The target is an ATPase from Tissierellia bacterium.

Target sequence: MSQPSVLAITETEEKARTIVEEARKEAAALRESANKQVEELAASMKEKTRQEIELKNQEARDAARRRSAPILEEAKMKAESMLRVPREKMDETVRFILERILE

Starting minibinder: SKERLEELREELKELLEENGQEELDKELRKKAKEAMKAFKNGDRDKFRKAAAKVLELIIIILRIGGGDEALERFERIVEGLLAES

Modelled complex:
């Protein structure tokens, strides 16, 4: 009676150590998994933010292009119109202006 | 007229610098050199093509940086030079 009771207590203590050790391994695995999920979420949020910034930058560039296109076309037409005036005078005048402005 | 052209030259320089337009300034100078070379060679078609591009760039710079008033000053300079010949 007393010897079987002592063996049962010793086996219970060793079983308890095994349970605690397995619980520590599971807790460590859960922490590692949770840390990995946090890292993956942070990387996903960073990439999503980068994509949103790039999209907004592209939209701003496109809007600027749409606003400037009529100005660029008008400048082209005006320049061509100035040179359409028939004359050696206009060519010489433009040459003189270009030489003076860009020197 | 010489004084007005000098003032315009300084205005263009300031507008190009203020707006950080190094690529525009580079293209402007490249096309001006092409126009001058074509004029010296008597190639009227090449001169007019290159000169039209330079004028286009000048008009863009003045209109964006100096507004309609700056462009009107440029147009008056051109008219004045034509009348002096």
């Amino acid at each position: 009676m007393s010897q079987p009771s002592v063996l049962a207590i010793t086996e219970t203590e060793e079983k308890a150590r095994t349970i605690v050790e397995e619980a520590r391994k599971e807790a460590a695995a859960l922490r590692e998994s949770a840390n990995k999920q946090v890292e993956e979420l942070a990387a996903s949020m960073k990439e999503k933010t980068r994509q949103e910034i790039e999209l907004k930058n592209q939209e701003a560039r496109d809007a600027a292009r749409r606003r400037s296109a009529p100005i660029l076309e008008e400048a082209k037409m005006k320049a061509e119109s100035m040179l359409r005036v028939p004359r050696e005078k206009m060519d010489e005048t433009v040459r003189f202006i270009l030489e003076r402005i860009l020197e | 007229s010489k004084e007005r052209l000098e003032e315009l030259r300084e205005e263009l320089k300031e507008l190009l610098e203020e707006n950080g337009q190094e690529e525009l300034d580079k293209e402007l100078r490249k096309k001006a050199k092409e126009a001058m070379k074509a004029f010296k060679n008597g190639d009227r078609d090449k001169f007019r093509k290159a000169a039209a591009k330079v004028l286009e760039l000048i008009i863009i710079i003045l209109r964006i940086g100096g507004g309609d008033e700056a462009l009107e000053r440029f147009e008056r300079i051109v008219e004045g030079l034509l009348a002096e010949s």

Every structure and binding outcome here was computed, and none was measured in an experiment.

## Mutant 1

M36K+F39R, in the binder's second helix, left predicted binding about the same. M36 had rested against target R95, L98 and E99, whereas lysine found no steady partner. Arginine at 39 formed a salt bridge with target E92 but sat near the positive R95, so attraction and repulsion may have offset each other. The starting design remained the current lead.

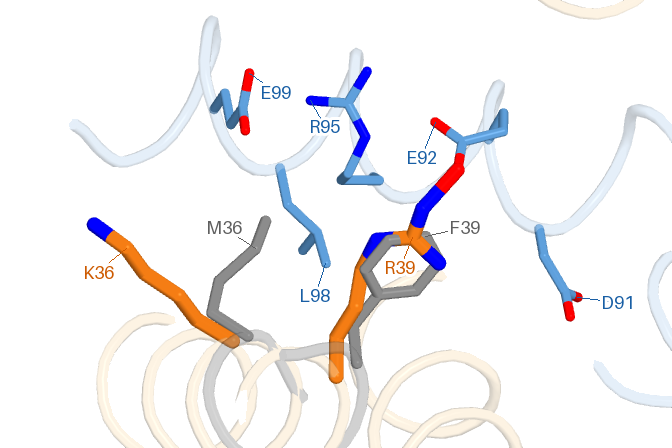
Binder M36K+F39R, with old side chains gray, new ones orange, and target D91, E92, R95, L98 and E99 blue. The close-ups each come from a single predicted structure, whose polar contacts are dashed; the text counts only contacts that most of the models share.

## Mutant 2

R9I+I58K also made little predicted difference. Position 9, in the first helix, lost target I101, while position 58, in the third, had only grazed target L98 and I101. Neither new side chain engaged the target, suggesting that those contacts were dispensable.

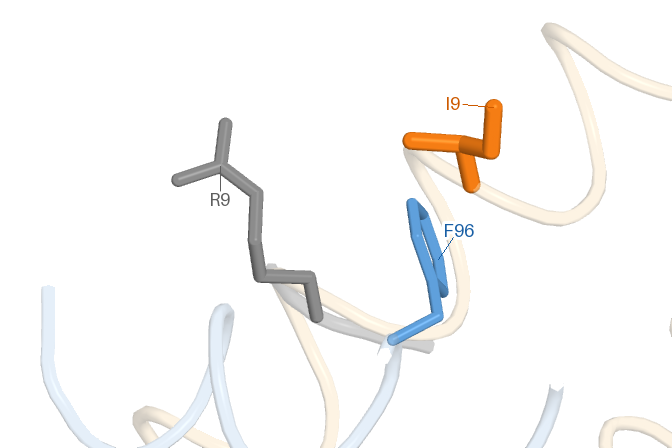
Binder R9I with target F96, the old binder superimposed on the new pose.

## Mutant 3

L71M+F74Q+L82I was predicted to bind worse. On the binder's fourth helix, L71 had touched target K78, F74 had met M82, and L82 had lain against K89, M90 and T93. The mutant could not be placed reliably. Polar glutamine may suit the target's methionine poorly, though that substitution was not isolated.

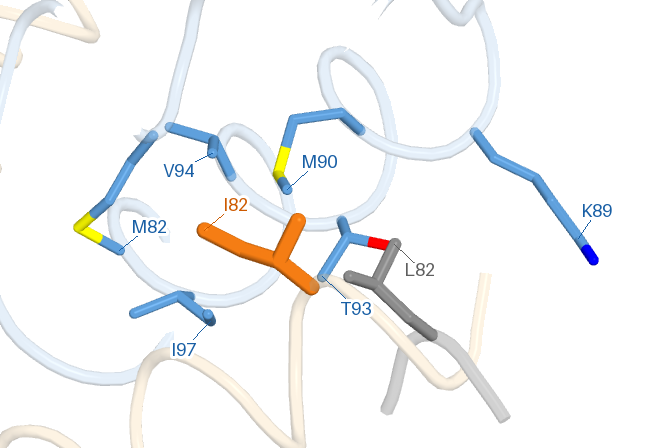
Binder L82I, overlaid on the earlier pose, with target M82, K89, M90, T93, V94 and I97.

## Mutant 4

With R48Y+E56L, in the third helix, predicted binding was worse and the pose uncertain. Binder R48 had paired with target D91 and hydrogen-bonded to the backbone of L83, while binder E56 had leaned on target A75 and K76. Both substitutions removed a charge, and either could have been responsible.

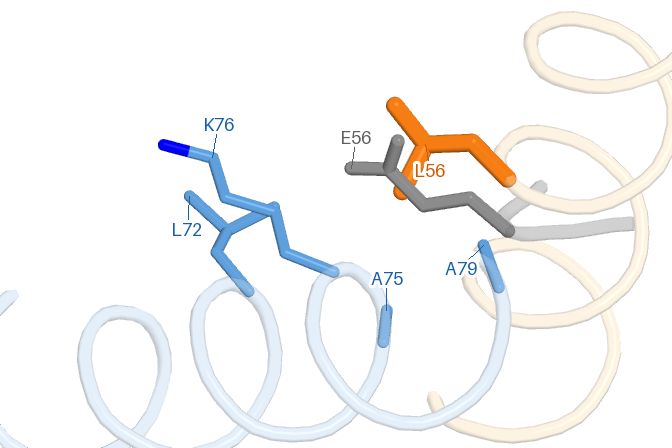
Binder E56L with target L72, A75, K76 and A79.

## Mutant 5

F39L+I61K was predicted to bind better and became the current lead. Leucine kept the phenylalanine's contact with target R95 but withdrew from the acidic D91 and E92. Position 61 had no steady contact before or after. Elsewhere, binder L12 gained target I97 and R100 as binder L5 lost them, and binder L28 reached target I101. This repacking may have helped, but neither substitution can be credited alone.

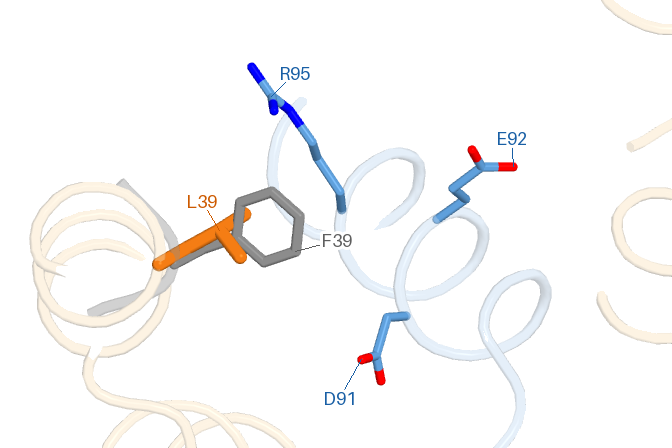
Binder F39L with target D91, E92 and R95.

## Mutant 6

R9Q+R44F+R48E gave worse predicted binding than the new lead, with no dependable pose. Binder R9 had formed a salt bridge with target E103, and binder R44 and R48 had paired with target D91. Removing these positive charges while introducing glutamate near D91 plausibly turned attraction into repulsion.

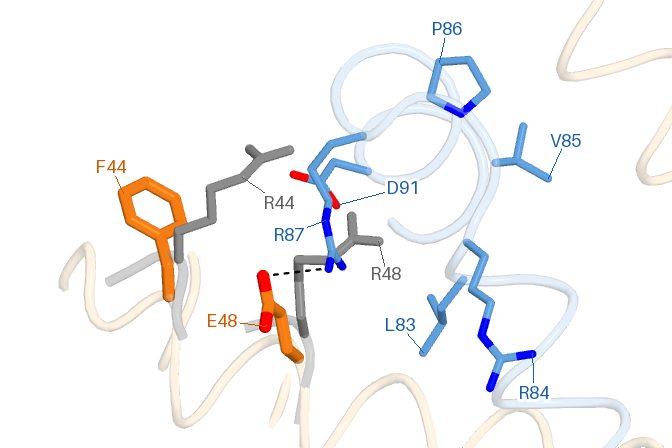
Binder R44F+R48E with target L83, R84, V85, P86, R87 and D91.

## Mutant 7

Predicted binding held level with R9P+I58V. Proline kept contact with target R100 but gave up F96 and the E103 salt bridge, and valine only brushed target I101. Proline usually strains a helix, though relief of the repulsion between binder R9 and target R100 may have compensated.

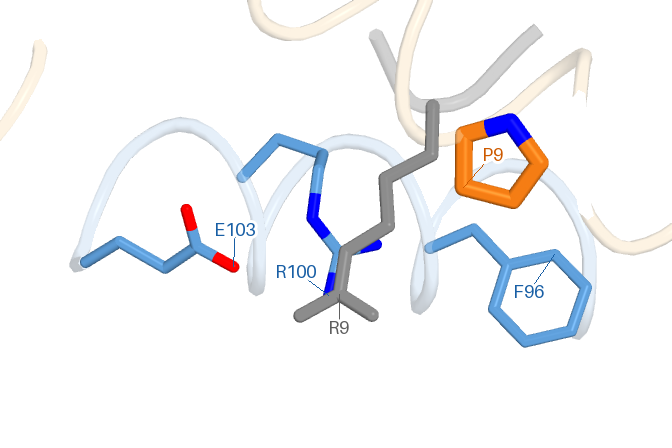
Binder R9P with target F96, R100 and E103.

## Mutant 8

F47Y+I60F+L81S roughly matched the current lead in predicted binding and was not kept. Tyrosine sat more loosely against target D91 and V94. Phenylalanine at 60 retained target L72 and exchanged A75 for S68 and I71, while serine added a hydrogen bond to target T93. These gains and losses may have balanced.

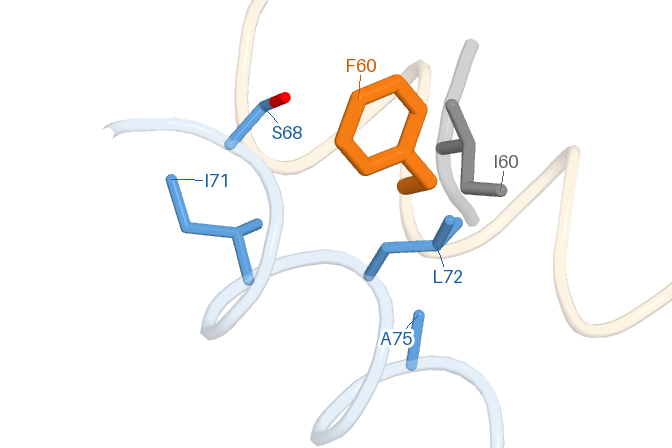
Binder I60F with target S68, I71, L72 and A75.

## Mutant 9

M36R+L71V+L82M was predicted to bind far better and became the current lead, retaining F39L+I61K. Binder L82 had touched target R87, K89 and M90; methionine lay against V85, K89 and T93, with a backbone hydrogen bond to K89. Valine at 71 reached target K78, a contact the previous lead lacked, and arginine at 36 kept target L102 but lost L98. A better seated fourth helix could explain the gain, although the substitutions were not separated. Binder R48 lost its salt bridge to target D91, so that pairing appeared dispensable.

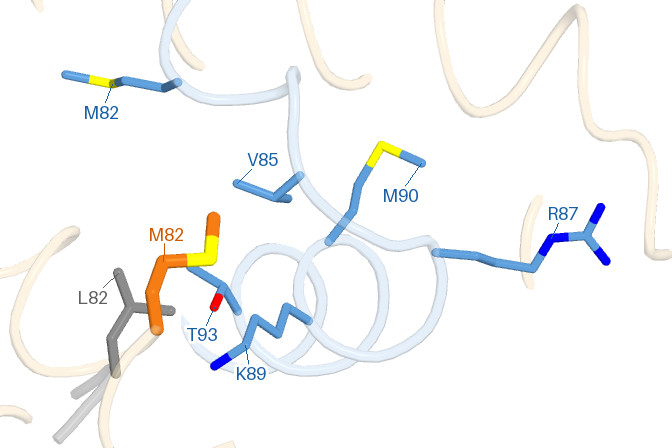
Binder L82M with target M82, V85, R87, K89, M90 and T93.

## Mutant 10

L28K+F74L made predicted binding far worse, and the pose was unresolved. Binder L28, in the second helix, had covered target I101, and binder F74 had spanned target M82 and I97. A charge against that hydrophobic surface, a smaller side chain at 74, or both probably disrupted the packing.

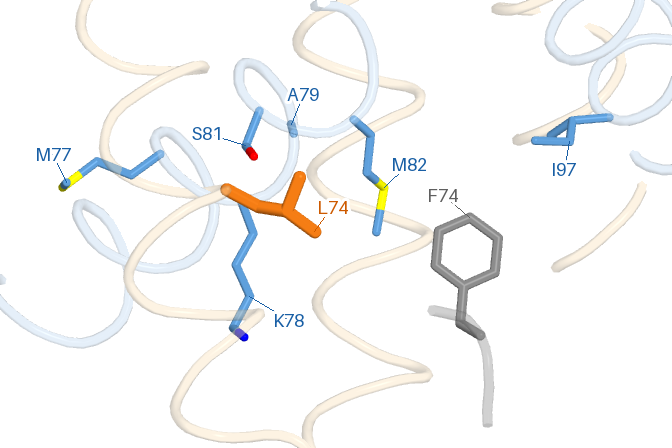
Binder F74L, overlaid on the earlier pose, with target M77, K78, A79, S81, M82 and I97.

## Mutant 11

R29L+M82I+S85F brought no appreciable change in predicted binding, so the current lead stood. Position 29 shifted from target L102 to I101. Isoleucine preserved contact with target V85 and T93 and the backbone hydrogen bond to K89. The terminal phenylalanine traded target K89 for E92, T93 and F96, without evident net benefit.

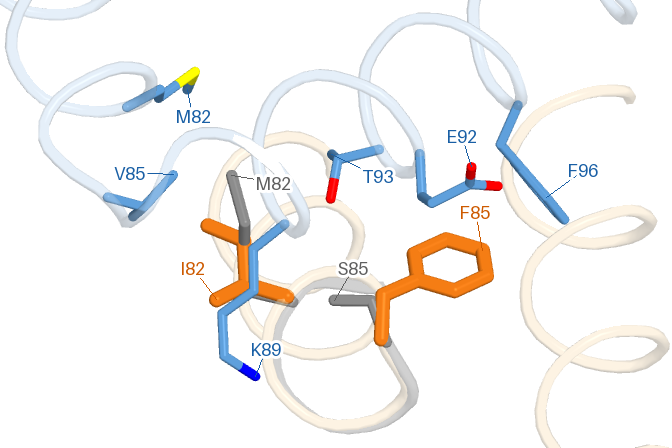
Binder M82I+S85F with target M82, V85, K89, E92, T93 and F96.

## Mutant 12

For E56D+I58V+L81A, the prediction was far worse binding. Binder L81 had covered target T93, F96 and I97, but alanine reached only F96. Aspartate kept target A75 and hydrogen-bonded to the backbone of K76, while position 58 stayed marginal. Lost packing at 81 may have mattered; the serine tolerated there earlier had at least held T93.

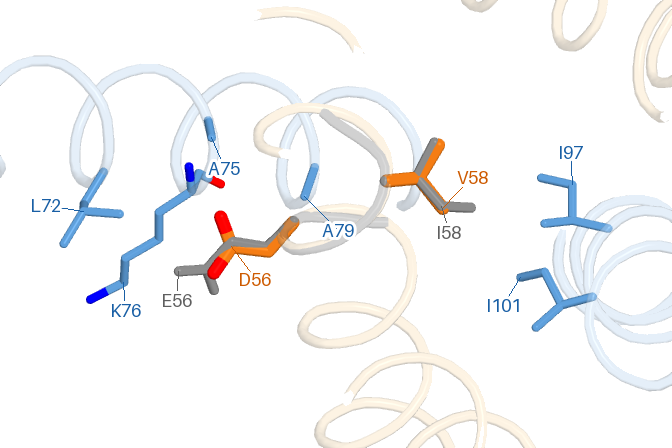
Binder E56D+I58V with target L72, A75, K76, A79, I97 and I101.

## Mutant 13

V71E+F74L+E75Q was expected to bind far worse and had no reliable placement. Binder V71 and E75 had both engaged target K78, the latter through a salt bridge that glutamine cannot form. F74L had now appeared twice in large setbacks, suggesting, without proving, that target M82 and I97 favored the aromatic ring.

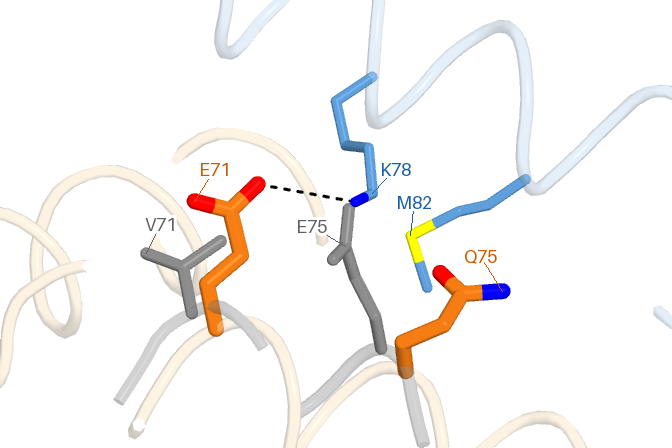
Binder V71E+E75Q with target K78 and M82.

## Mutant 14

Modelled binding was far worse with E17Q+R63H+E75D. Glutamine lost the salt bridge to target R100, and histidine lost the one to target E74, touching I71 instead. Aspartate still paired with target K78 but no longer reached M82. Losing charge pairs at opposite ends of the site was a likely cause.

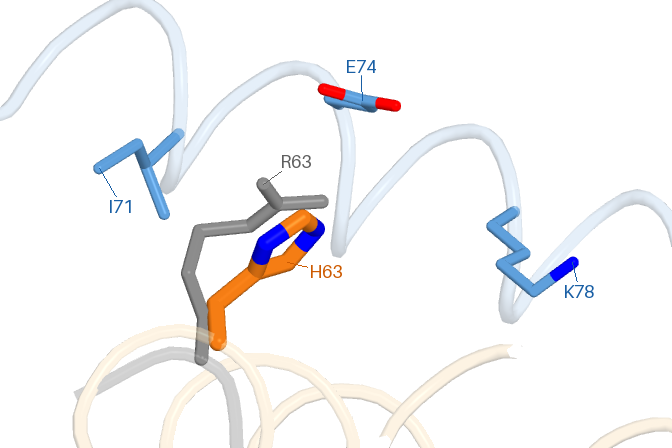
Binder R63H with target I71, E74 and K78.

## Mutant 15

L39A+F47L was predicted to bind far worse. Alanine lost target D91 and R95, while leucine at 47 lost target V94 and scarcely reached D91. Earlier mutants had tolerated arginine at 39 and tyrosine at 47, so shrinking both side chains probably left this patch underfilled.

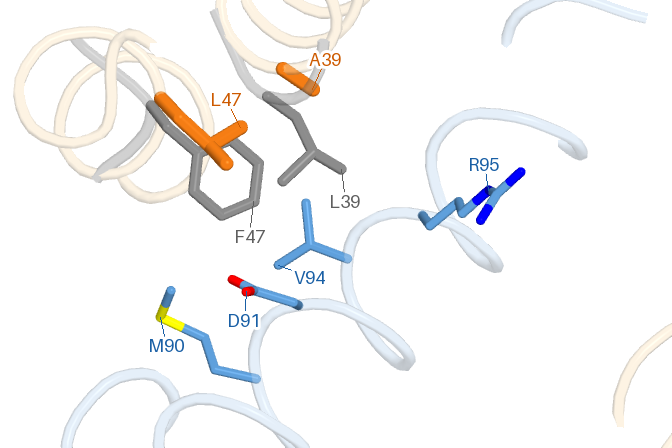
Binder L39A+F47L with target M90, D91, V94 and R95.

## Mutant 16

E17S+R29K+L55R yielded far worse predicted binding and no trustworthy pose. Binder L55, in the third helix, had nestled among target A79, M82 and L83, a hydrophobic patch likely to resist arginine. Serine also could not replace the salt bridge to target R100, and lysine may have altered the contact with target L102.

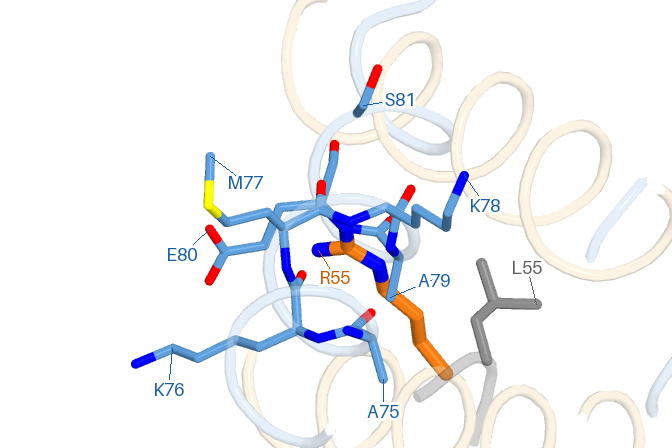
Binder L55R, overlaid on the earlier pose, with target A75, K76, M77, K78, A79, E80 and S81.

## What the predictions favored

The best design was mutant 9, carrying M36R+F39L+I61K+L71V+L82M and predicted to bind far better than the start.

Final sequence: SKERLEELREELKELLEENGQEELDKELRKKAKEARKALKNGDRDKFRKAAAKVLELIIIKLRIGGGDEAVERFERIVEGLMAES

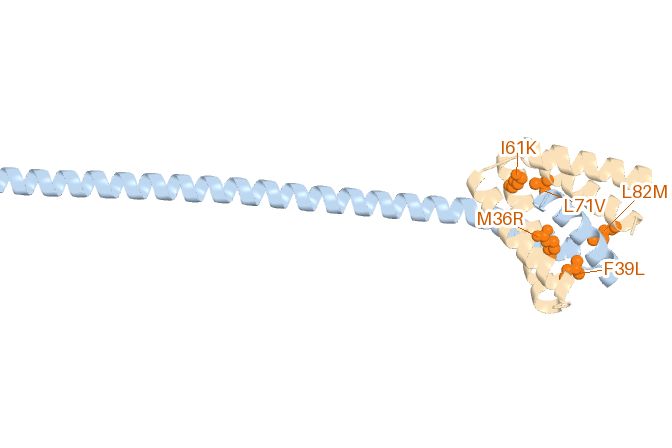
The final complex, with the target pale blue, the binder pale orange and side chains differing from the start as orange spheres.

The predictions favored hydrophobic coverage of the target's helices: binder L55 against target A79, M82 and L83, aromatic F74 against M82 and I97, L28 against I101, and L81 against T93, F96 and I97. They also favored substantial side chains at binder 39 and 47, facing target D91, V94 and R95, and methionine or isoleucine at binder 82, beside target V85 and T93.

Around that core, they favored complementary charges, with binder E17, R44, R63 and E75 facing target R100, D91, E74 and K78, respectively. Binder positions 9, 58 and 85 appeared more forgiving. The changes to avoid were putting charges into the hydrophobic patches, shrinking the side chains that filled them, and removing several salt bridges together. Because every mutant combined substitutions, these preferences for individual positions remain inferences.